Editing a minibinder against a bacterial helix-turn-helix regulator

The surface this binder covers is a patch of helices and connecting loops on a bacterial helix-turn-helix transcriptional regulator, with a mix of charged, polar and aromatic side chains. The binder is a helical miniprotein of 90 residues. Nothing here has been assayed: every structure and every effect on binding is a model's prediction.

Target sequence: MAKQPISDAAQTFGARVRTRRNELGKSQERLADDSGMHWTFIGQVERGQRNVSLHNILKIAEALGIDPGELVQGLKAPGDVGSGGVPTSAS

Starting binder: SLEEKFEERKKGGRKLRKALKKAKSIEEVKDIAKSYQEGVPDIAKFLIKEGGKNSPEVKRMLKELFKEEDEFDEEADKILEELEEEAKNQ

Backbone model:
């Protein structure tokens, strides 16, 4: 069975990363390289399968050329089921 | 045409999924995944530019494209986990 997102927050965060990455024309591997991540990590993040540390959120945002607030704004702690899939614009 | 480019991408993706199933090393999986992942943003930008991001057809194509990317990535992750676990137990 395919792995599920670990939370609504992780799913939404991942969707925002995916949207911005594609706006920049970056592959998942390229974003991983630019942010100093393991080459499969970005795909797992985009699918909502990772609990991303603050340090890694900051690295990903820097590689995407946006404020990390764009990735995290409005997210709720796990266990608070909220709306997901809302894209965030960086500029 | 929009559909021709989308089908061309799907054909390339299917070939890479077949290669992934035959991969026997971490390096082979990495090379195949790199090739797959490099193709996704180019076609996504093309679909949006040519068809418009609000087009229902473009939205359907992007949804299918990203679903197939997720399926590929999940399969690649499973194969990597198996190869890494095998190496750890050696």

Each round edits the working design, meaning the best binder so far.

Round 1 tries E69→K, a charge reversal in the binder's helix 3. The starting design cannot be placed reliably on the target, so E69 has no known partners. The thing to know about E69→K is that it weakens the predicted interaction. Placement stays uncertain, so contacts offer no explanation, and the edit is dropped.

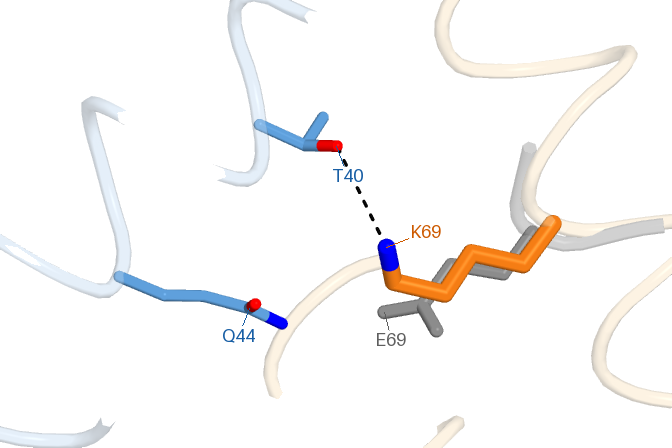
E69→K near target T40 and Q44, with the old binder laid onto the new pose (old side chain gray, new one orange, target residues blue). In every panel, a dashed line is a polar contact in that particular model; only those that persist from model to model count as bonds in the text.

Round 2 combines D70→K, D73→K and L80→V, reversing two helix 3 charges and shortening a hydrophobic side chain. Predicted binding after these edits is weaker. With no trustworthy pose, none can be singled out, and all are discarded.

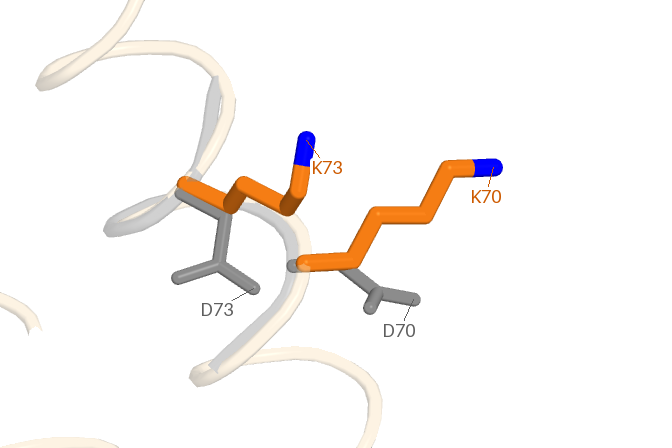
D73→K and D70→K, with the old binder laid onto the new pose and no target residue close enough to draw.

Round 3 tries F66→E, replacing an aromatic ring in helix 3 with an acid. What this does to modelled binding is weaken it. The placement is still unresolved, and F66 stays.

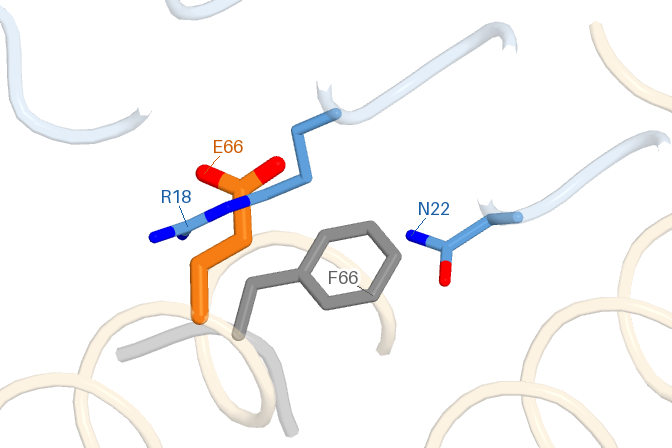
F66→E beside target R18 and N22.

Round 4 puts a shorter acid there, F66→D. The variant's predicted affinity is lower than the working design's. Both acids may be missing something the ring supplies, but no dependable contacts say what. Again F66 stays.

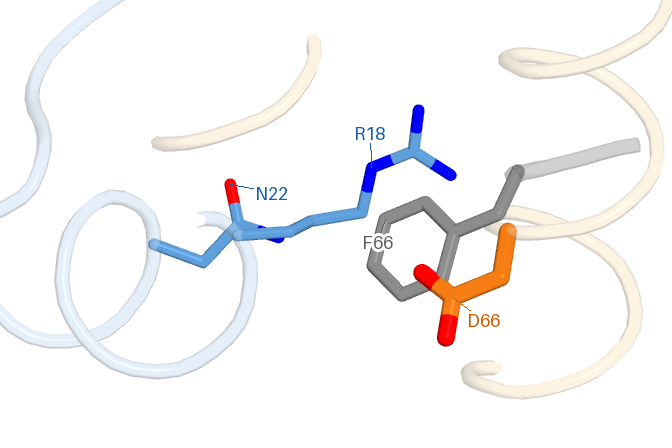
F66→D beside target R18 and N22.

Round 5 tries D77→E, lengthening a helix 3 acid by one methylene. The predicted grip on the target tightens greatly. A credible pose emerges, in which E77 rests against target T40, hydrogen-bonds to target Q44 and forms a salt bridge with target R47. Extra reach may help this particular sequence settle into place, though that need not make length a general requirement. E77 is carried forward.

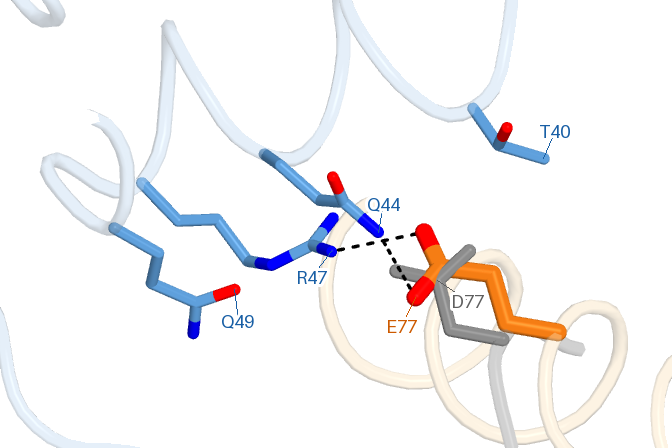
D77→E among target T40, Q44, R47 and Q49.

Round 6 tries K30→E in helix 2, where the lysine has no lasting target contact. The thing to know here is that the predicted interaction strengthens. E30 hydrogen-bonds to target H38 and W39, and binder D73 also meets that tryptophan, while binder K34 leaves target E29. The new bonds may contribute, or removing the lysine may be what matters. The edit is kept.

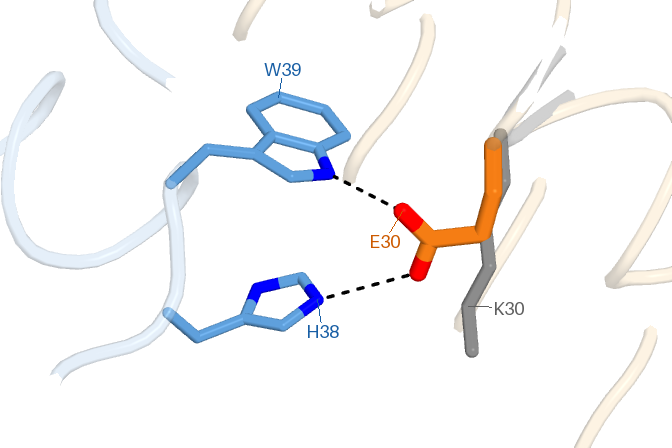
K30→E beside target H38 and W39.

Round 7 tries F66→W, enlarging a ring that lies against target R18 and N22. Computed binding afterward is much weaker. W66 touches target A15, R18 and T19, with hydrogen bonds involving target R18 and N22, but binder Q37 and E74 lose packing against target Q28 and A2, respectively. The bulky indole probably shifts the binder at the expense of other sites, and it is dropped.

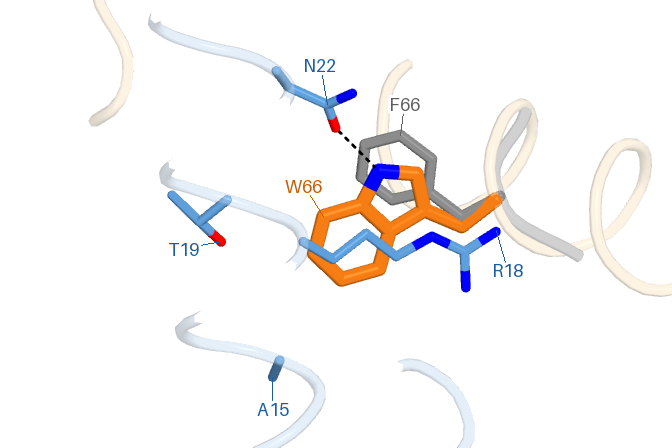
F66→W among target A15, R18, T19 and N22.

Round 8 combines E30→V, F66→L and D70→L. Beforehand, E30 bonds to target H38 and W39, F66 touches target R18 and N22, and D70 salt-bridges target R18 while touching target R47. What the trio does to predicted binding is weaken it sharply. No reliable pose survives. Removing an acid between two arginines is a plausible cause, but it isn't isolated. None is kept.

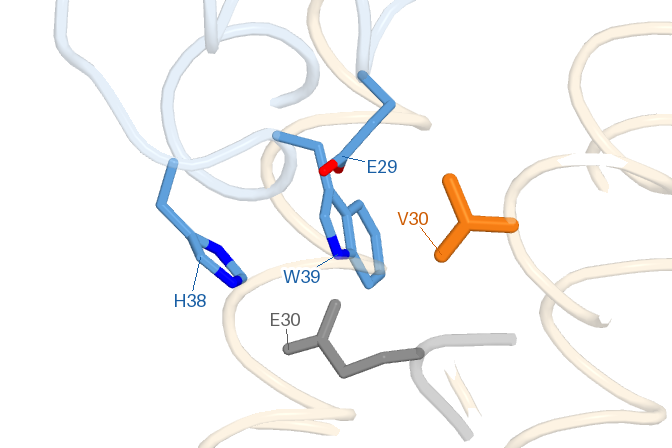
E30→V near target E29, H38 and W39, with the variant laid onto the earlier design's pose.

Round 9 tries Q37→H in helix 2. The glutamine lies against target Q28 and W39, hydrogen-bonding to the former and to the backbone of target E29. Predicted affinity is higher than the working design's. H37 touches all three and bonds to target Q28 and E29, and binder K34 gains a backbone hydrogen bond with that glutamate. A flat, polar ring likely suits a site offering both packing and hydrogen bonds. H37 is adopted.

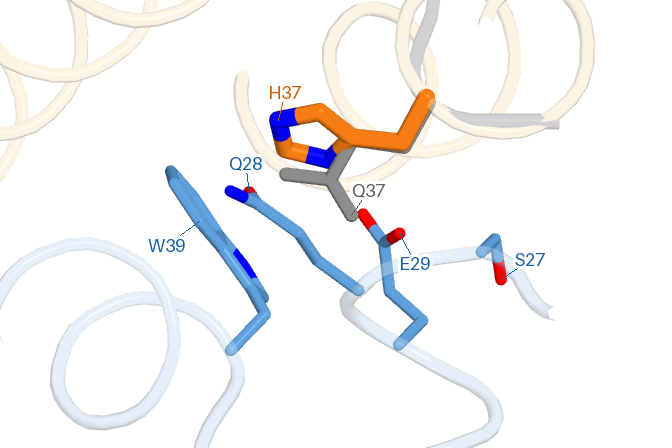
Q37→H among target S27, Q28, E29 and W39.

Round 10 combines A33→S, P41→Q and K45→R in helix 2. A33 touches target W39, P41 covers target N22 and the G25–S27 loop, and K45 meets target G25. The modelled grip loosens. S33 keeps its contact and Q41 bonds to target N22, but R45 only grazes the loop and binder H37 loses its bond to target Q28. A longer residue at 41 may unsettle the helix, though the edits can't be separated. All are dropped.

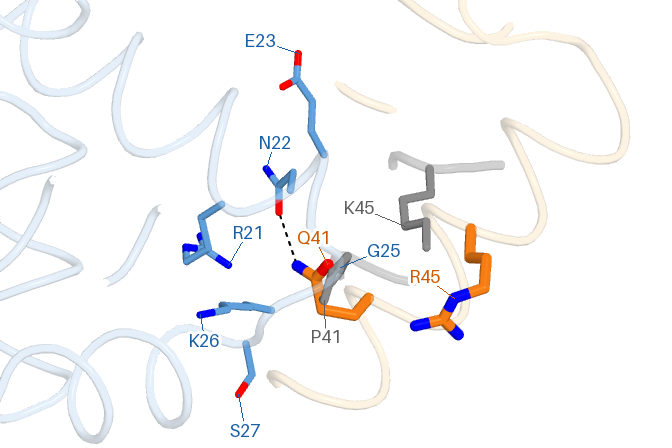
P41→Q and K45→R along target N22, G25, K26 and S27.

Round 11 combines P41→A and K45→Y, at the same loop-facing positions, with E68→Q, at a helix 3 position lacking a regular partner. The thing to know about this set is that it strengthens the predicted interaction. A41 touches only target S27, Y45 spreads over target E23, L24 and G25, and binder I48 reaches target N22 and E23. The tyrosine's broad face could help, as could removing a proline from a helix. All three go forward.

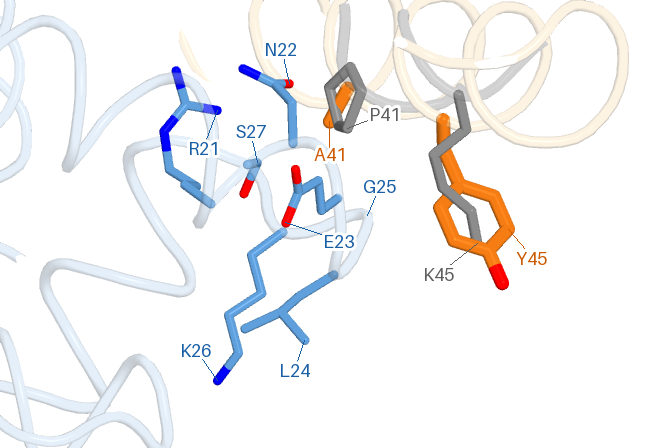
P41→A and K45→Y along target R21 through S27.

Round 12 combines E4→K in helix 1, V40→H in helix 2 and F66→N. Of the old residues, only F66 consistently touches the target, at R18 and N22. Predicted binding after these edits is stronger. H40 and N66 both hydrogen-bond to target N22, N66 stays against target R18, and binder A41 covers more of the loop, while K4 has no steady partner. Polar partners for the target's asparagine are a reasonable explanation, but the credit belongs to the set, which is kept.

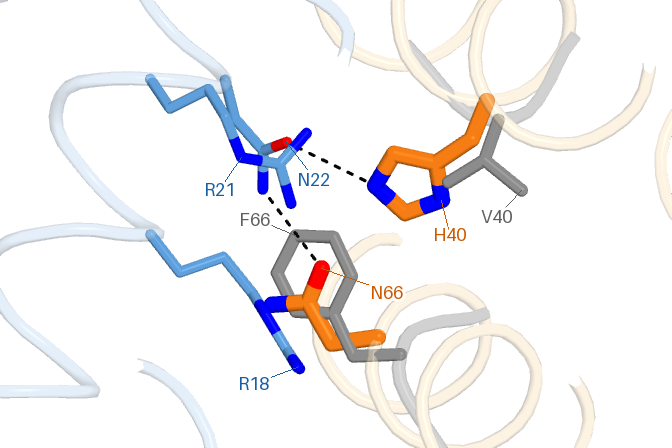
F66→N and V40→H around target R18, R21 and N22.

Round 13 tries A44→H, where the helix 2 alanine sits against target N22. What this does to computed binding is weaken it. H44 bonds to that asparagine, but binder H40 loses its own bond there and binder I48 loses its contact. The larger residue seems to crowd out its neighbors, and A44 stays.

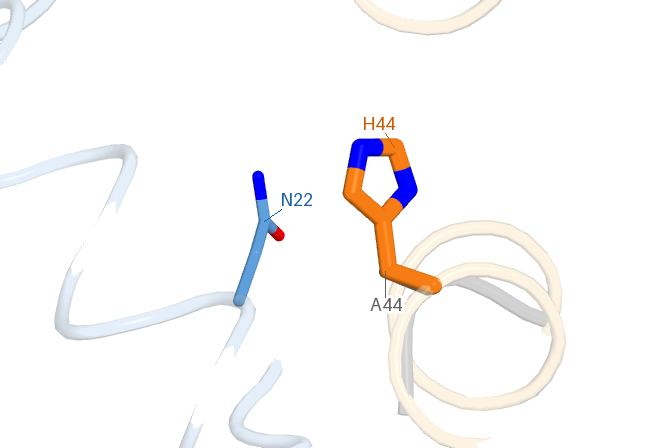
A44→H beside target N22.

Round 14 combines A33→Y, A41→H and E69→G. The alanines face target W39 and the G25–S27 loop, respectively, while E69 salt-bridges target R18 and R21, touches target Q28 and sits near the like-charged target E46. Predicted affinity is far below the working design's. The binder can no longer be placed with confidence. Crowding, lost salt bridges and a helix-loosening glycine are all candidates, and the set is discarded.

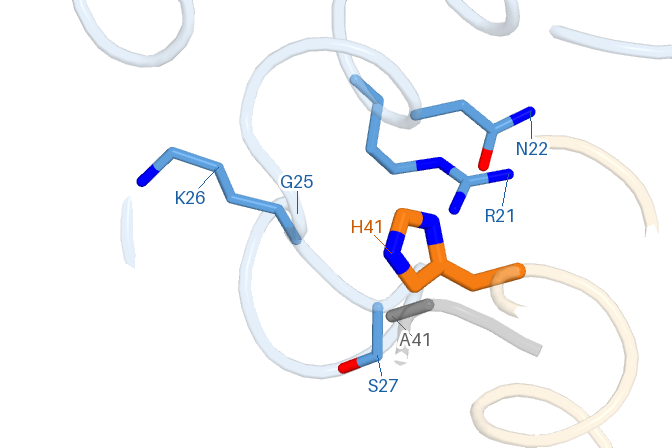
A41→H near target R21, N22, G25, K26 and S27.

Round 15 combines D73→V, E77→I and L80→M. Both acids salt-bridge target R47, D73 bonds to target Q28, E77 bonds to target Q44, and L80 touches target W39. The predicted grip loosens dramatically. V73 and M80 lie against the tryptophan and I77 against target T40 and Q44, but the acids' polar links vanish, as do binder H37's hydrogen bonds. Hydrophobic contact apparently can't replace charge pairing here. None is kept.

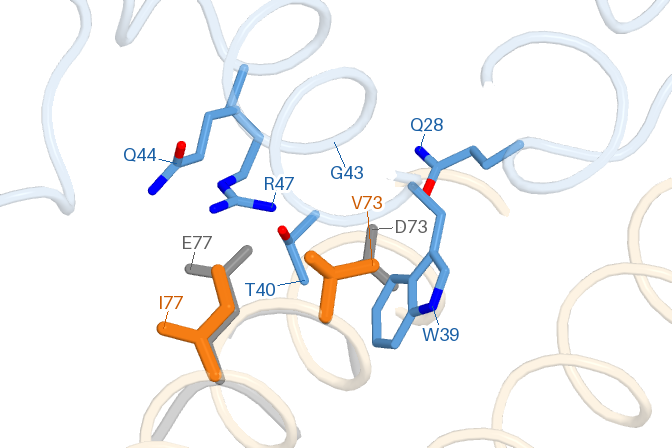
E77→I and D73→V among target Q28, W39, T40, Q44 and R47.

Round 16 tries K67→D, where the helix 3 lysine just brushes target R18. The thing to know about it is that it leaves the predicted interaction essentially alone. D67 finds no steady partner, so the position is probably too peripheral for its charge to matter. K67 stays.

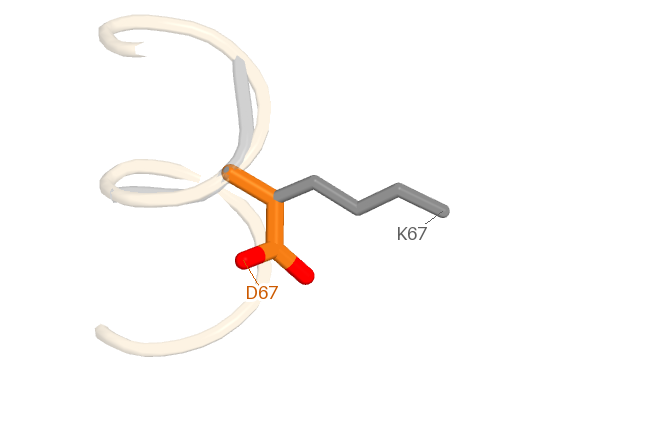
K67→D, with no target residue close enough to draw.

Round 17 tries E30→R, replacing the acid bonded to target H38 and W39. Expected binding afterward is about the same. R30 makes no lasting contact, so those bonds look dispensable by now, and contacts alone don't explain glutamate's earlier advantage over lysine. E30 stays.

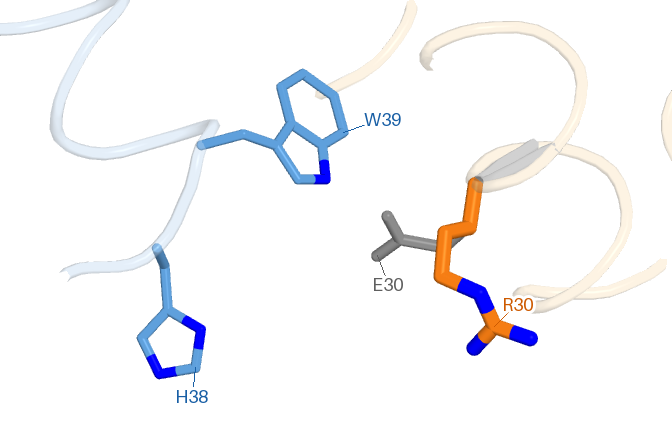
E30→R beside target H38 and W39.

Round 18 tries E77→D, shortening the acid that engages target T40, Q44 and R47. What this does to predicted binding is leave it roughly as is. D77 gives up the packing but keeps the hydrogen bond and salt bridge. Edits adopted since round 5 may now hold the pose well enough for either acid to serve. E77 stays.

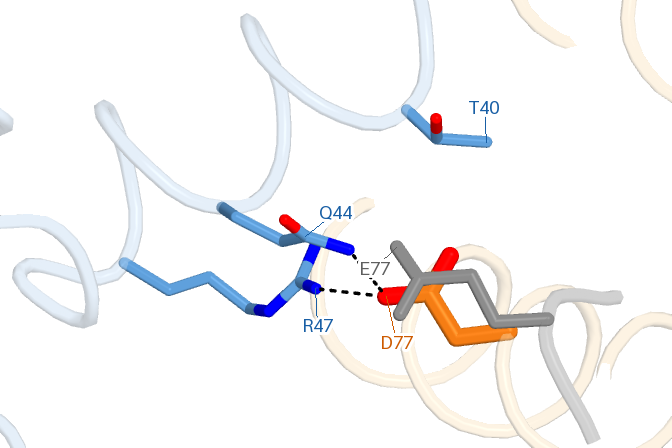
E77→D among target T40, Q44 and R47.

Round 19 tries D73→P, at the acid linking target Q28 and R47. The modelled grip loosens severely. P73 holds no steady contact, binder E74 loses packing against target R47, and binder E30 loses its hydrogen bonds. Proline probably distorts helix 3 as well as removing the charge, and it is rejected.

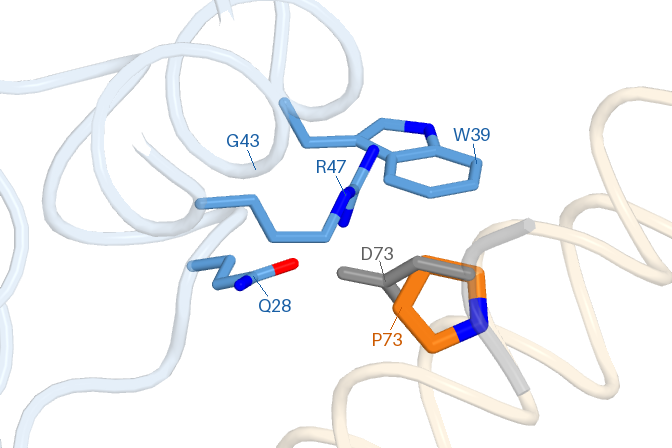
D73→P among target Q28, W39, G43 and R47.

The best design overall is the one from round 12, predicted to bind far better than the start and with a confidently modelled interface. It carries E4→K, K30→E, Q37→H, V40→H, P41→A, K45→Y, F66→N, E68→Q and D77→E.

Final binder: SLEKKFEERKKGGRKLRKALKKAKSIEEVEDIAKSYHEGHADIAYFLIKEGGKNSPEVKRMLKELNKQEDEFDEEAEKILEELEEEAKNQ

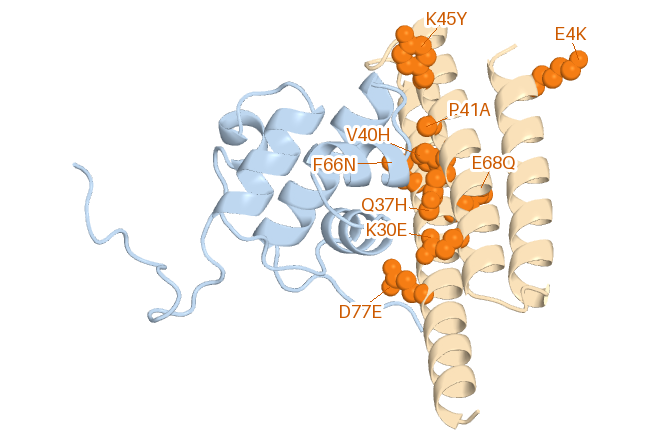
The whole final complex, with the target pale blue, the binder pale orange and side chains that differ from the start as orange spheres.

What the predictions favor against this target is, first, an acidic face on helix 3. Binder E69 and D70 pair with target R18, E69 also reaches target R21, and binder D73, E74 and E77 surround target R47. Either acid serves at 77 once the rest is in place.

They also favor histidine at binder position 37, against target Q28, E29 and W39, with binder A33 and L80 also touching the tryptophan. Along target N22 through S27, the preferred binder has small residues at 41 and 44, tyrosine at 45 and hydrogen-bonding side chains at 40 and 66, although most of that evidence comes from grouped edits. Charge at binder positions 30 and 67 matters little in the finished interface.

The predictions argue against tryptophan at 66, histidine at 44, proline at 73, and sets of edits that strip away the arginine-facing acids. A new contact is worth checking against what it displaces elsewhere.